Researcher: The target is TsaE, a tRNA threonylcarbamoyladenosine biosynthesis protein from Verrucomicrobiota, or possibly one domain of it. Its site combines helical residues with several loops, and the binder is a helical minibinder of 83 residues.

Target: MQHVVSFISNSPEETFELGRQWASDVSSGWIIGLMGDLGTGKTQLIKGLSVGMGIEAIVSSPTFSLLQEHDEEGRLSLAHIDLYRLESQTEIVGAGLEHFLVSPHGVTAVEWYERWLVAKWQPGQALPESVHPSEGVTLRLAVLSDIGETEREIKYEDFSG

Starting binder: SERAAARLRHDFYIDFFSRIRRKGAVEEFVAIKAKAFKEFRKAESAEEVRRFFAELGVKDPEFYVELYRAYRKHRAELERLRR

Backbone model:
């Protein structure tokens, strides 16, 4: 059953708080895919998520390293991926990142998910079969848009395998 | 358990894609990924798989038979974890 949620954020703090609330939803096998231009709040959302998950390390986008893992014994792990510098699924697989995007053992949060999705997609549309989550996996796919000087729209939808 | 199944799937896909990288087949596999997994799920024999990938024009259909066997073994292991 399709449920598109639309959230209007008026500040970085509101975007952070949404991410913190998402921590109550995630569990093993979840992928959070974030799409949207620079400055729409992707990293802020992930920072909130990490805080809500109880992660104490400082979170910043791993644009150059591609991946930052927070995997402490006895905790739900977070793999933070930034695909900005990769241009294709071939490059993503070549970098050894695909298993975080297909069947993670913890939570994967991905900035610039459109590099993996490839096809144009908007909330409410059918998800391409090539990225449909496998059994035991949930994908929360979010499009972040700049809709005003301080306003951002975060539209998201969950898909389960 | 669900955590055990998630770990098994994660470990399987690490190995699965590692094989593709070692073969030098990343670009080829990515182009046909959805068709490949669909065939791995439905095929009833290695010969069916070999024929399918030969008709797609892949460089080495036998490599895809190896992937198929690994995939089917993995599915069987998952089934044993489930009640």

How are edits judged?

Modeller: All structures and outcomes here are computed, not measured. Each trial edits the best design so far, called the reference, and is compared with it.

Researcher: The first trial changes binder Arg9 to Lys, in helix 1. The arginine hydrogen-bonds to target Ser103 and the backbone of Glu135. What happens?

Modeller: The edit is predicted to diminish binding, so Arg9 stays. The variant has no reliable placement on the target. Lysine keeps the charge, but may be unable to bridge both partners as arginine's branched tip does.

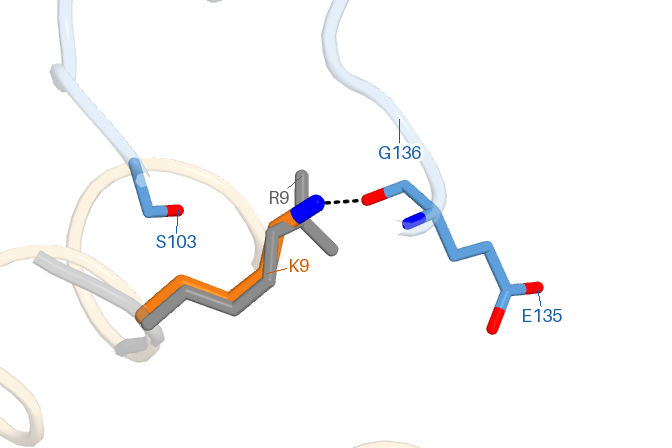
Binder Arg9 to Lys beside target Ser103, Glu135 and Gly136, with the old side chain gray, the new one orange and target residues blue. Throughout, dashed lines are the polar contacts of just the one model drawn; only those that persist from model to model count as bonds in the text.

Researcher: What about binder Phe37 to Met with Lys38 to Arg? Both sit in helix 2, without steady target contact.

Modeller: This design is more likely to bind, by the model, and becomes the reference. Met37 stays out of contact, while Arg38 forms a salt bridge with target Glu129. Binder Arg7 also gains a hydrogen bond to target His105, and binder His10 now meets target Phe100. The salt bridge plausibly helps, though neither edit is tested alone.

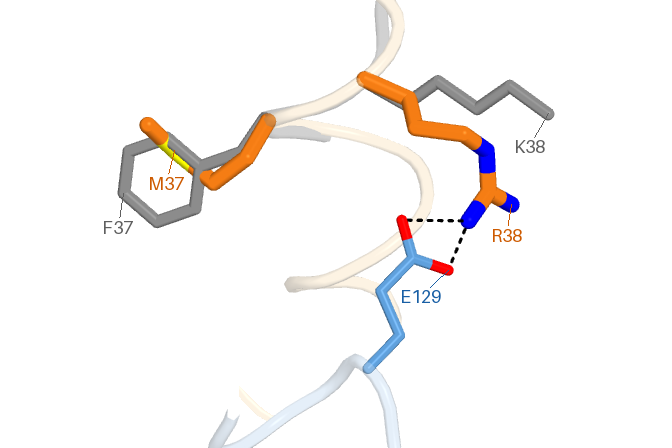
Binder Lys38 to Arg and Phe37 to Met, with target Glu129.

Researcher: Next come binder Ala5 to Leu in helix 1 and His74 to Asn in helix 4. Neither original residue touches the target consistently.

Modeller: Together they are predicted to boost binding, and both carry forward. The replacements make no lasting contact either, so the interface offers no explanation.

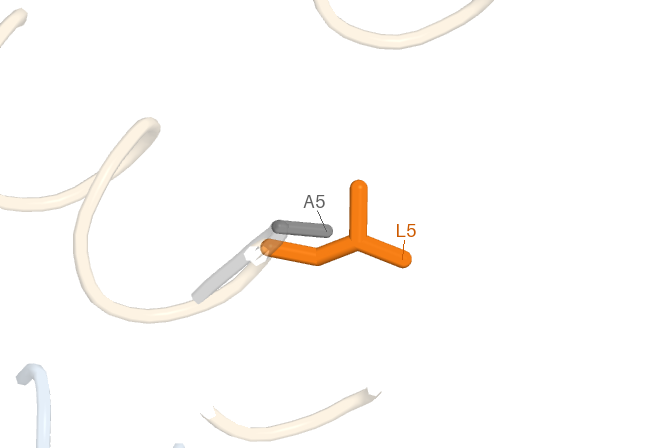
Binder Ala5 to Leu, with no target residue near enough to draw.

Researcher: Binder Tyr13 rests against target Val102 and Ser103, and binder Val26, in helix 2, against target Thr90 and Val93. How do Tyr13 to Leu and Val26 to Ala fare?

Modeller: By the model, the variant is far less likely to bind, and it is dropped. No dependable arrangement emerges. Both edits shrink side chains that cover target valines, so lost hydrophobic packing is a likely cause, with each edit's share unknown.

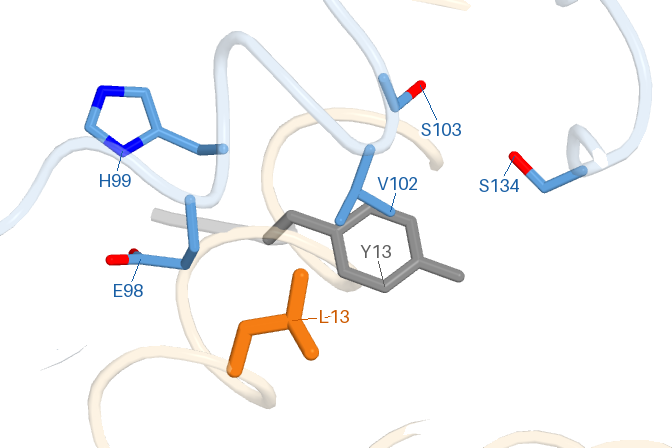
Binder Tyr13 to Leu, overlaid on the reference pose, near target His99, Val102 and Ser103.

Researcher: And binder Ile14 to Lys? The isoleucine, in helix 1, lies against target His99.

Modeller: That edit is predicted to boost binding and joins the reference. Lys14 still touches His99. Its long carbon chain may preserve the packing while its charged tip better suits a polar surface.

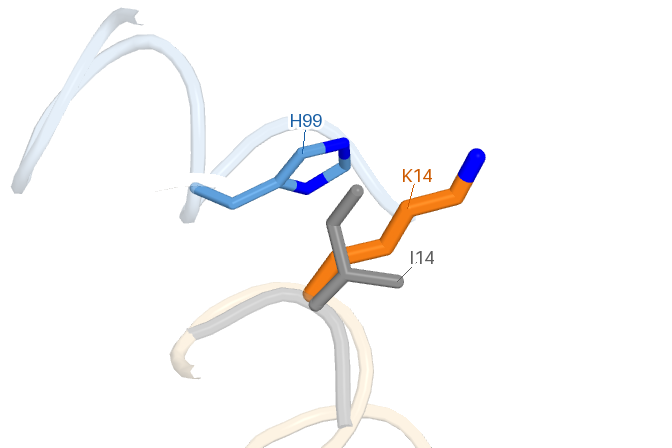
Binder Ile14 to Lys beside target His99.

Researcher: Binder Glu55, in helix 3, has no regular partner on the target. What does Glu55 to Ser do?

Modeller: Predicted binding is about the same, and the reference keeps Glu55. Serine finds no partner either, which probably explains the indifference.

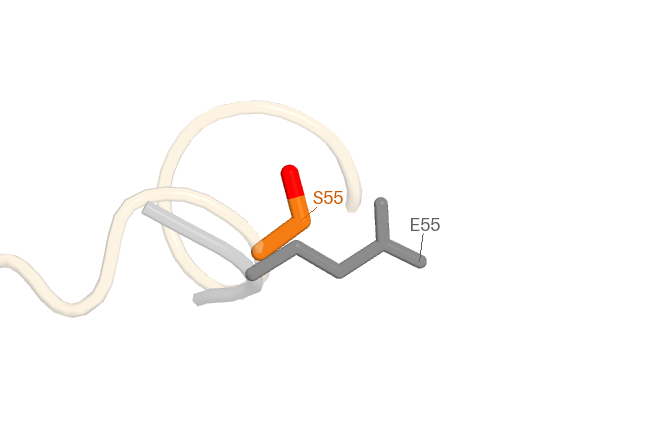
Binder Glu55 to Ser, with no target residue close enough to show.

Researcher: Now binder His10 to Phe with Lys14 to Ile. His10 nestles among target His99, Phe100, Pro104 and His105, hydrogen-bonding to the backbone of Ser103 and His105. Lys14 touches target His99.

Modeller: The pair is predicted to diminish binding sharply and is discarded. The binder shifts, and although Ile14 still meets His99, Phe10 loses the Phe100 contact and the backbone bonds. The links from binder Arg7 to target His105 and binder Arg38 to target Glu129 also go. Phenylalanine's lack of ring nitrogens probably matters, but undoing the favorable Lys14 edit may contribute too.

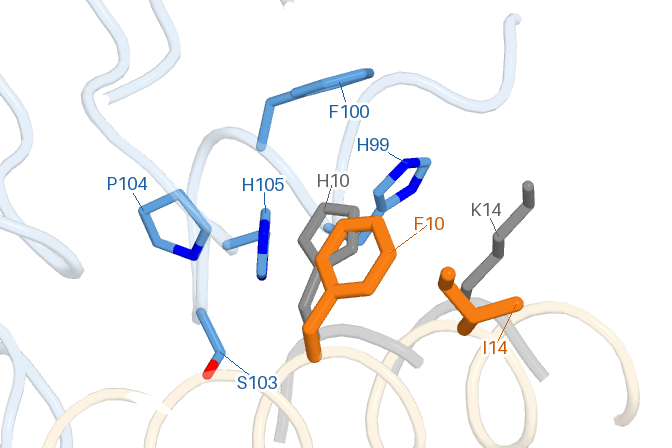
Binder His10 to Phe and Lys14 to Ile among target His99, Phe100, Ser103, Pro104 and His105.

Researcher: What of binder Arg9 to Asn with Arg82 to Ser? Arg9 bonds to the backbone of target Glu135, and Arg82, in helix 4, forms a salt bridge with that glutamate.

Modeller: The design is about as likely to bind, by the model, so the reference stands. Asn9 hydrogen-bonds to target Ser103, Ser82 has no stable contact, and binder His10 loses its bond to the target's His105 backbone. The new bond may offset the losses.

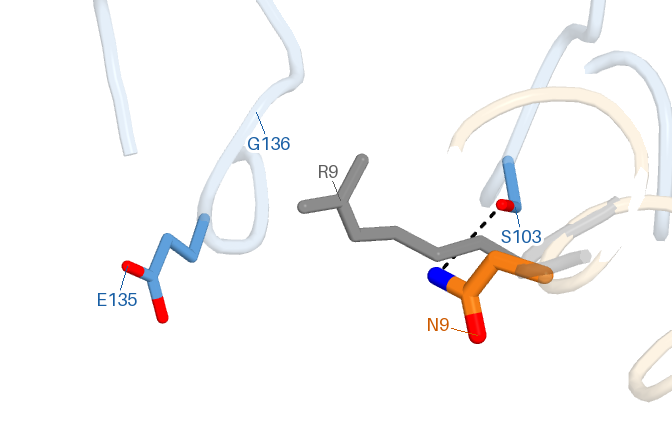
Binder Arg9 to Asn near target Ser103, Glu135 and Gly136.

Researcher: Another trial pairs binder Lys14 to Ile with Val26 to Ala. Lys14 contacts target His99, and Val26 contacts target Thr90 and Val93.

Modeller: These edits are predicted to diminish binding greatly, and neither is kept. The binder's position becomes uncertain. Both variants carrying Ala26 fare badly, suggesting that alanine is too small for this patch, though each has a second edit.

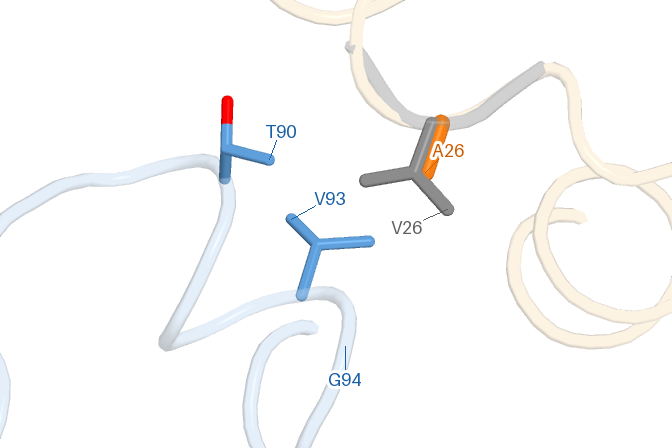
Binder Val26 to Ala, overlaid on the reference pose, with target Thr90, Val93 and Gly94.

Researcher: In helix 1, binder Arg7 leans on and hydrogen-bonds to target His105, while binder Phe17 lies against target Glu98. What follows from Arg7 to Val and Phe17 to Trp?

Modeller: The result is much less likely to bind, by the model, and is set aside. There is no trustworthy complex to inspect. Valine's side chain cannot make the hydrogen bond, and tryptophan may be too bulky, so either could be responsible.

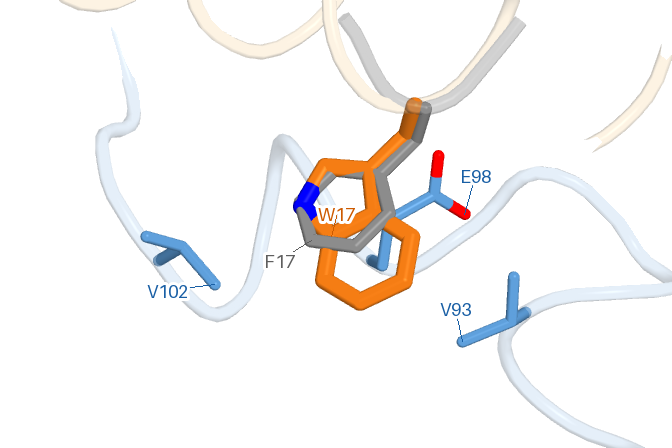
Binder Phe17 to Trp near target Val93, Glu98 and Val102.

Researcher: How about binder Arg9 to Thr with Lys33 to His, in helix 2? The old residues hydrogen-bond to the target backbone, at Glu135 and Ser130 respectively.

Modeller: This combination is predicted to diminish binding steeply, so the reference holds. His33 keeps the Ser130 bond, but Thr9 only grazes target Ser103. Contacts from binder Ala6 to target His105 and binder Tyr13 to target His99 disappear. Threonine, branched close to the backbone, may unsettle helix 1, though His33 cannot be cleared.

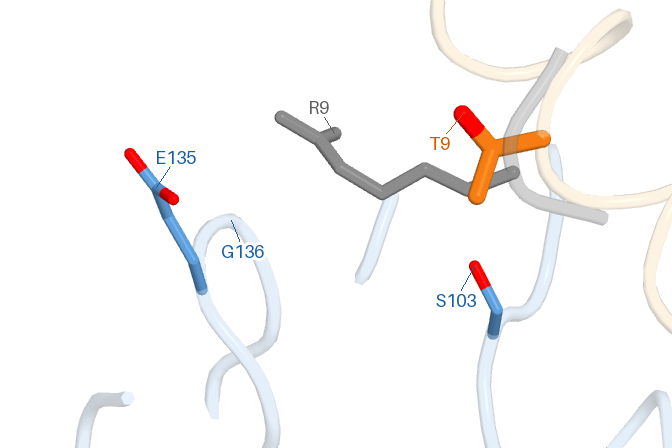
Binder Arg9 to Thr beside target Ser103, Glu135 and Gly136.

Researcher: And binder Lys33 to Leu alone, starting from that same bond to target Ser130?

Modeller: By the model, this design is more likely to bind, and it becomes the reference. Leu33 merely brushes Ser130, but binder Ala34 now settles against that serine. The hydrogen bond appears dispensable, and leucine may help the helix sit against this loop, even though binder Tyr13 loses touch with target His99.

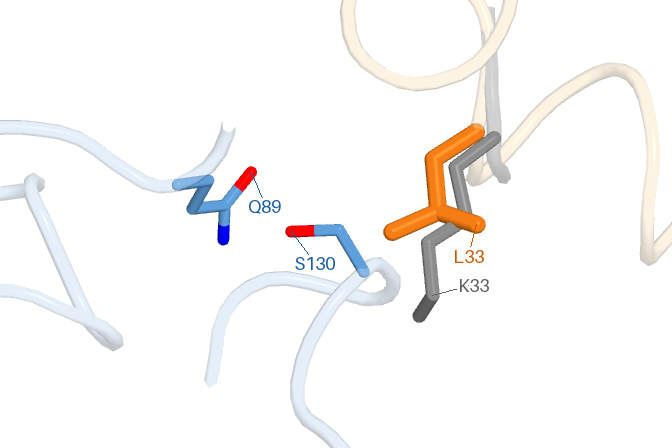
Binder Lys33 to Leu with target Gln89 and Ser130.

Researcher: Next are binder Arg3 to Glu and Arg9 to Gln. Arg3 skims target Ser28, Gly74, Arg75 and Leu76. Arg9 lies along target Glu135 and Gly136, bonding to the former's backbone.

Modeller: Predicted binding hardly changes, and neither edit is adopted. Glu3 lightly touches target Ser28, Gln9 does likewise with Ser103, and binder His10 loses its backbone bond to target His105. Arginine thus seems replaceable at position 9, and lost contacts alone do not explain the lysine result.

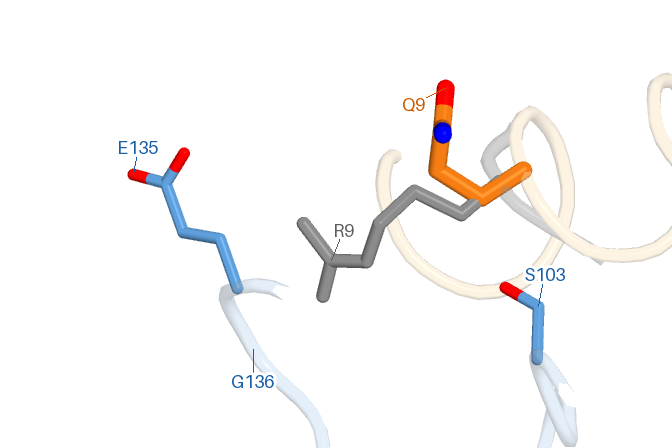
Binder Arg9 to Gln near target Ser103, Glu135 and Gly136.

Researcher: Binder Arg82 now has only a glancing contact with target Glu135. What about Arg82 to Asn?

Modeller: The model finds binding about equally likely, so Arg82 remains. Asn82 makes no persistent contact, and there is probably little to lose at this end of the helix.

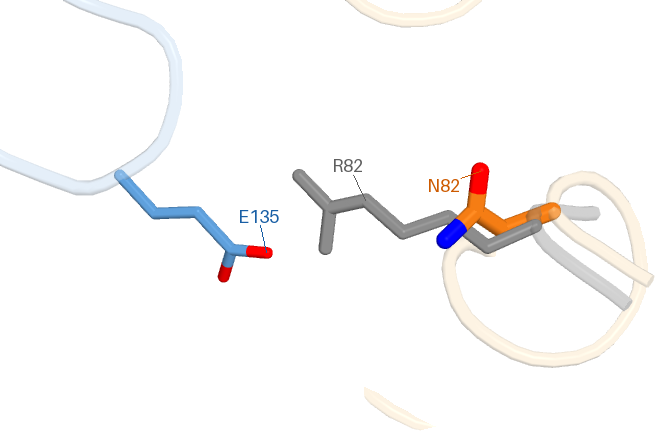
Binder Arg82 to Asn with target Glu135.

Researcher: Binder Phe17 covers target Val93 and Glu98, and binder Ala34 sits against target Glu129 and Ser130. What do Phe17 to His and Ala34 to His do?

Modeller: They make the design far less likely to bind, by the model, and are rejected. The variant cannot be placed with confidence. Histidine may be too polar at position 17, too large at position 34, or both.

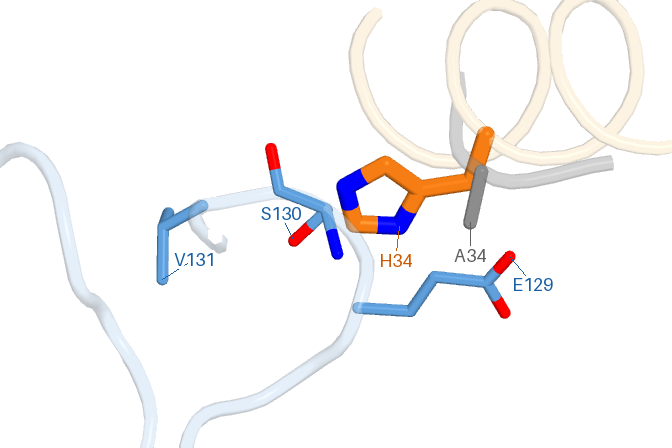
Binder Ala34 to His, overlaid on the reference pose, beside target Glu129, Ser130 and Val131.

Researcher: And binder His10 to Gln? The histidine still contacts target His99, Phe100, Pro104 and His105, with bonds to the Ser103 and His105 backbone.

Modeller: The edit is predicted to diminish binding, so His10 stays. Gln10 touches target His99, Ser103, Pro104 and His105, and bonds to both the backbone and side chain of His105. It loses the Phe100 contact and the Ser103 bond. Alongside the phenylalanine variant, this suggests a pocket that prefers a ring able to hydrogen-bond.

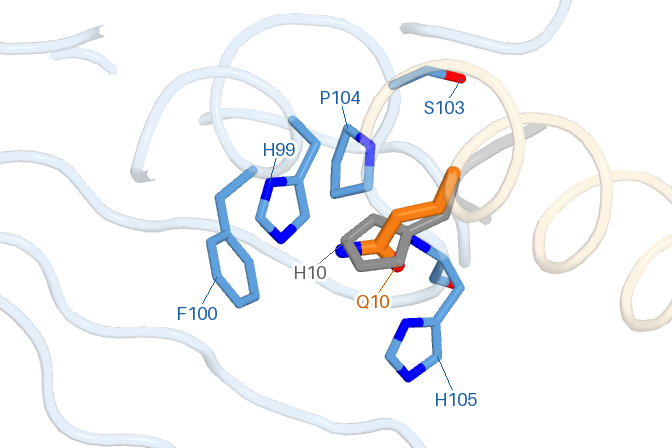
Binder His10 to Gln among target His99, Phe100, Ser103, Pro104 and His105.

Researcher: Which design is best overall?

Modeller: The one carrying Ala5 to Leu, Ile14 to Lys, Lys33 to Leu, Phe37 to Met, Lys38 to Arg and His74 to Asn. By the model, it is far more likely to bind than the start, and its interface is confidently predicted.

Final binder: SERALARLRHDFYKDFFSRIRRKGAVEEFVAILAKAMREFRKAESAEEVRRFFAELGVKDPEFYVELYRAYRKNRAELERLRR

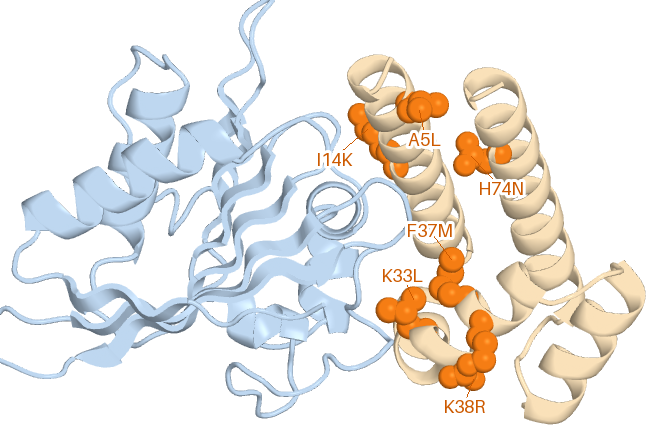
The final complex, with the target pale blue, the binder pale orange and side chains that differ from the start as orange spheres.

Researcher: What does this target want from a binder?

Modeller: On binder helix 1, the predictions favor histidine at position 10 for the target's Ser103 to His105 loop, and lysine over isoleucine at 14. Paired edits suggest keeping Arg7 and the aromatic Tyr13 and Phe17. On helix 2, they favor leucine at 33 and, less certainly, hydrophobic Val26 and small Ala34.

Arginines meet the target's acidic residues: binder Arg21 pairs with Glu98, Arg38 and Arg41 with Glu129, and Arg75 with Glu135, though none is tested alone. Binder positions 55 and 82 appear tolerant.

The predictions argue against replacing binder His10 or putting lysine at 9. From combined edits, they also caution against threonine at 9, smaller side chains at 13 and 26, tryptophan or histidine at 17, and bulk at 34.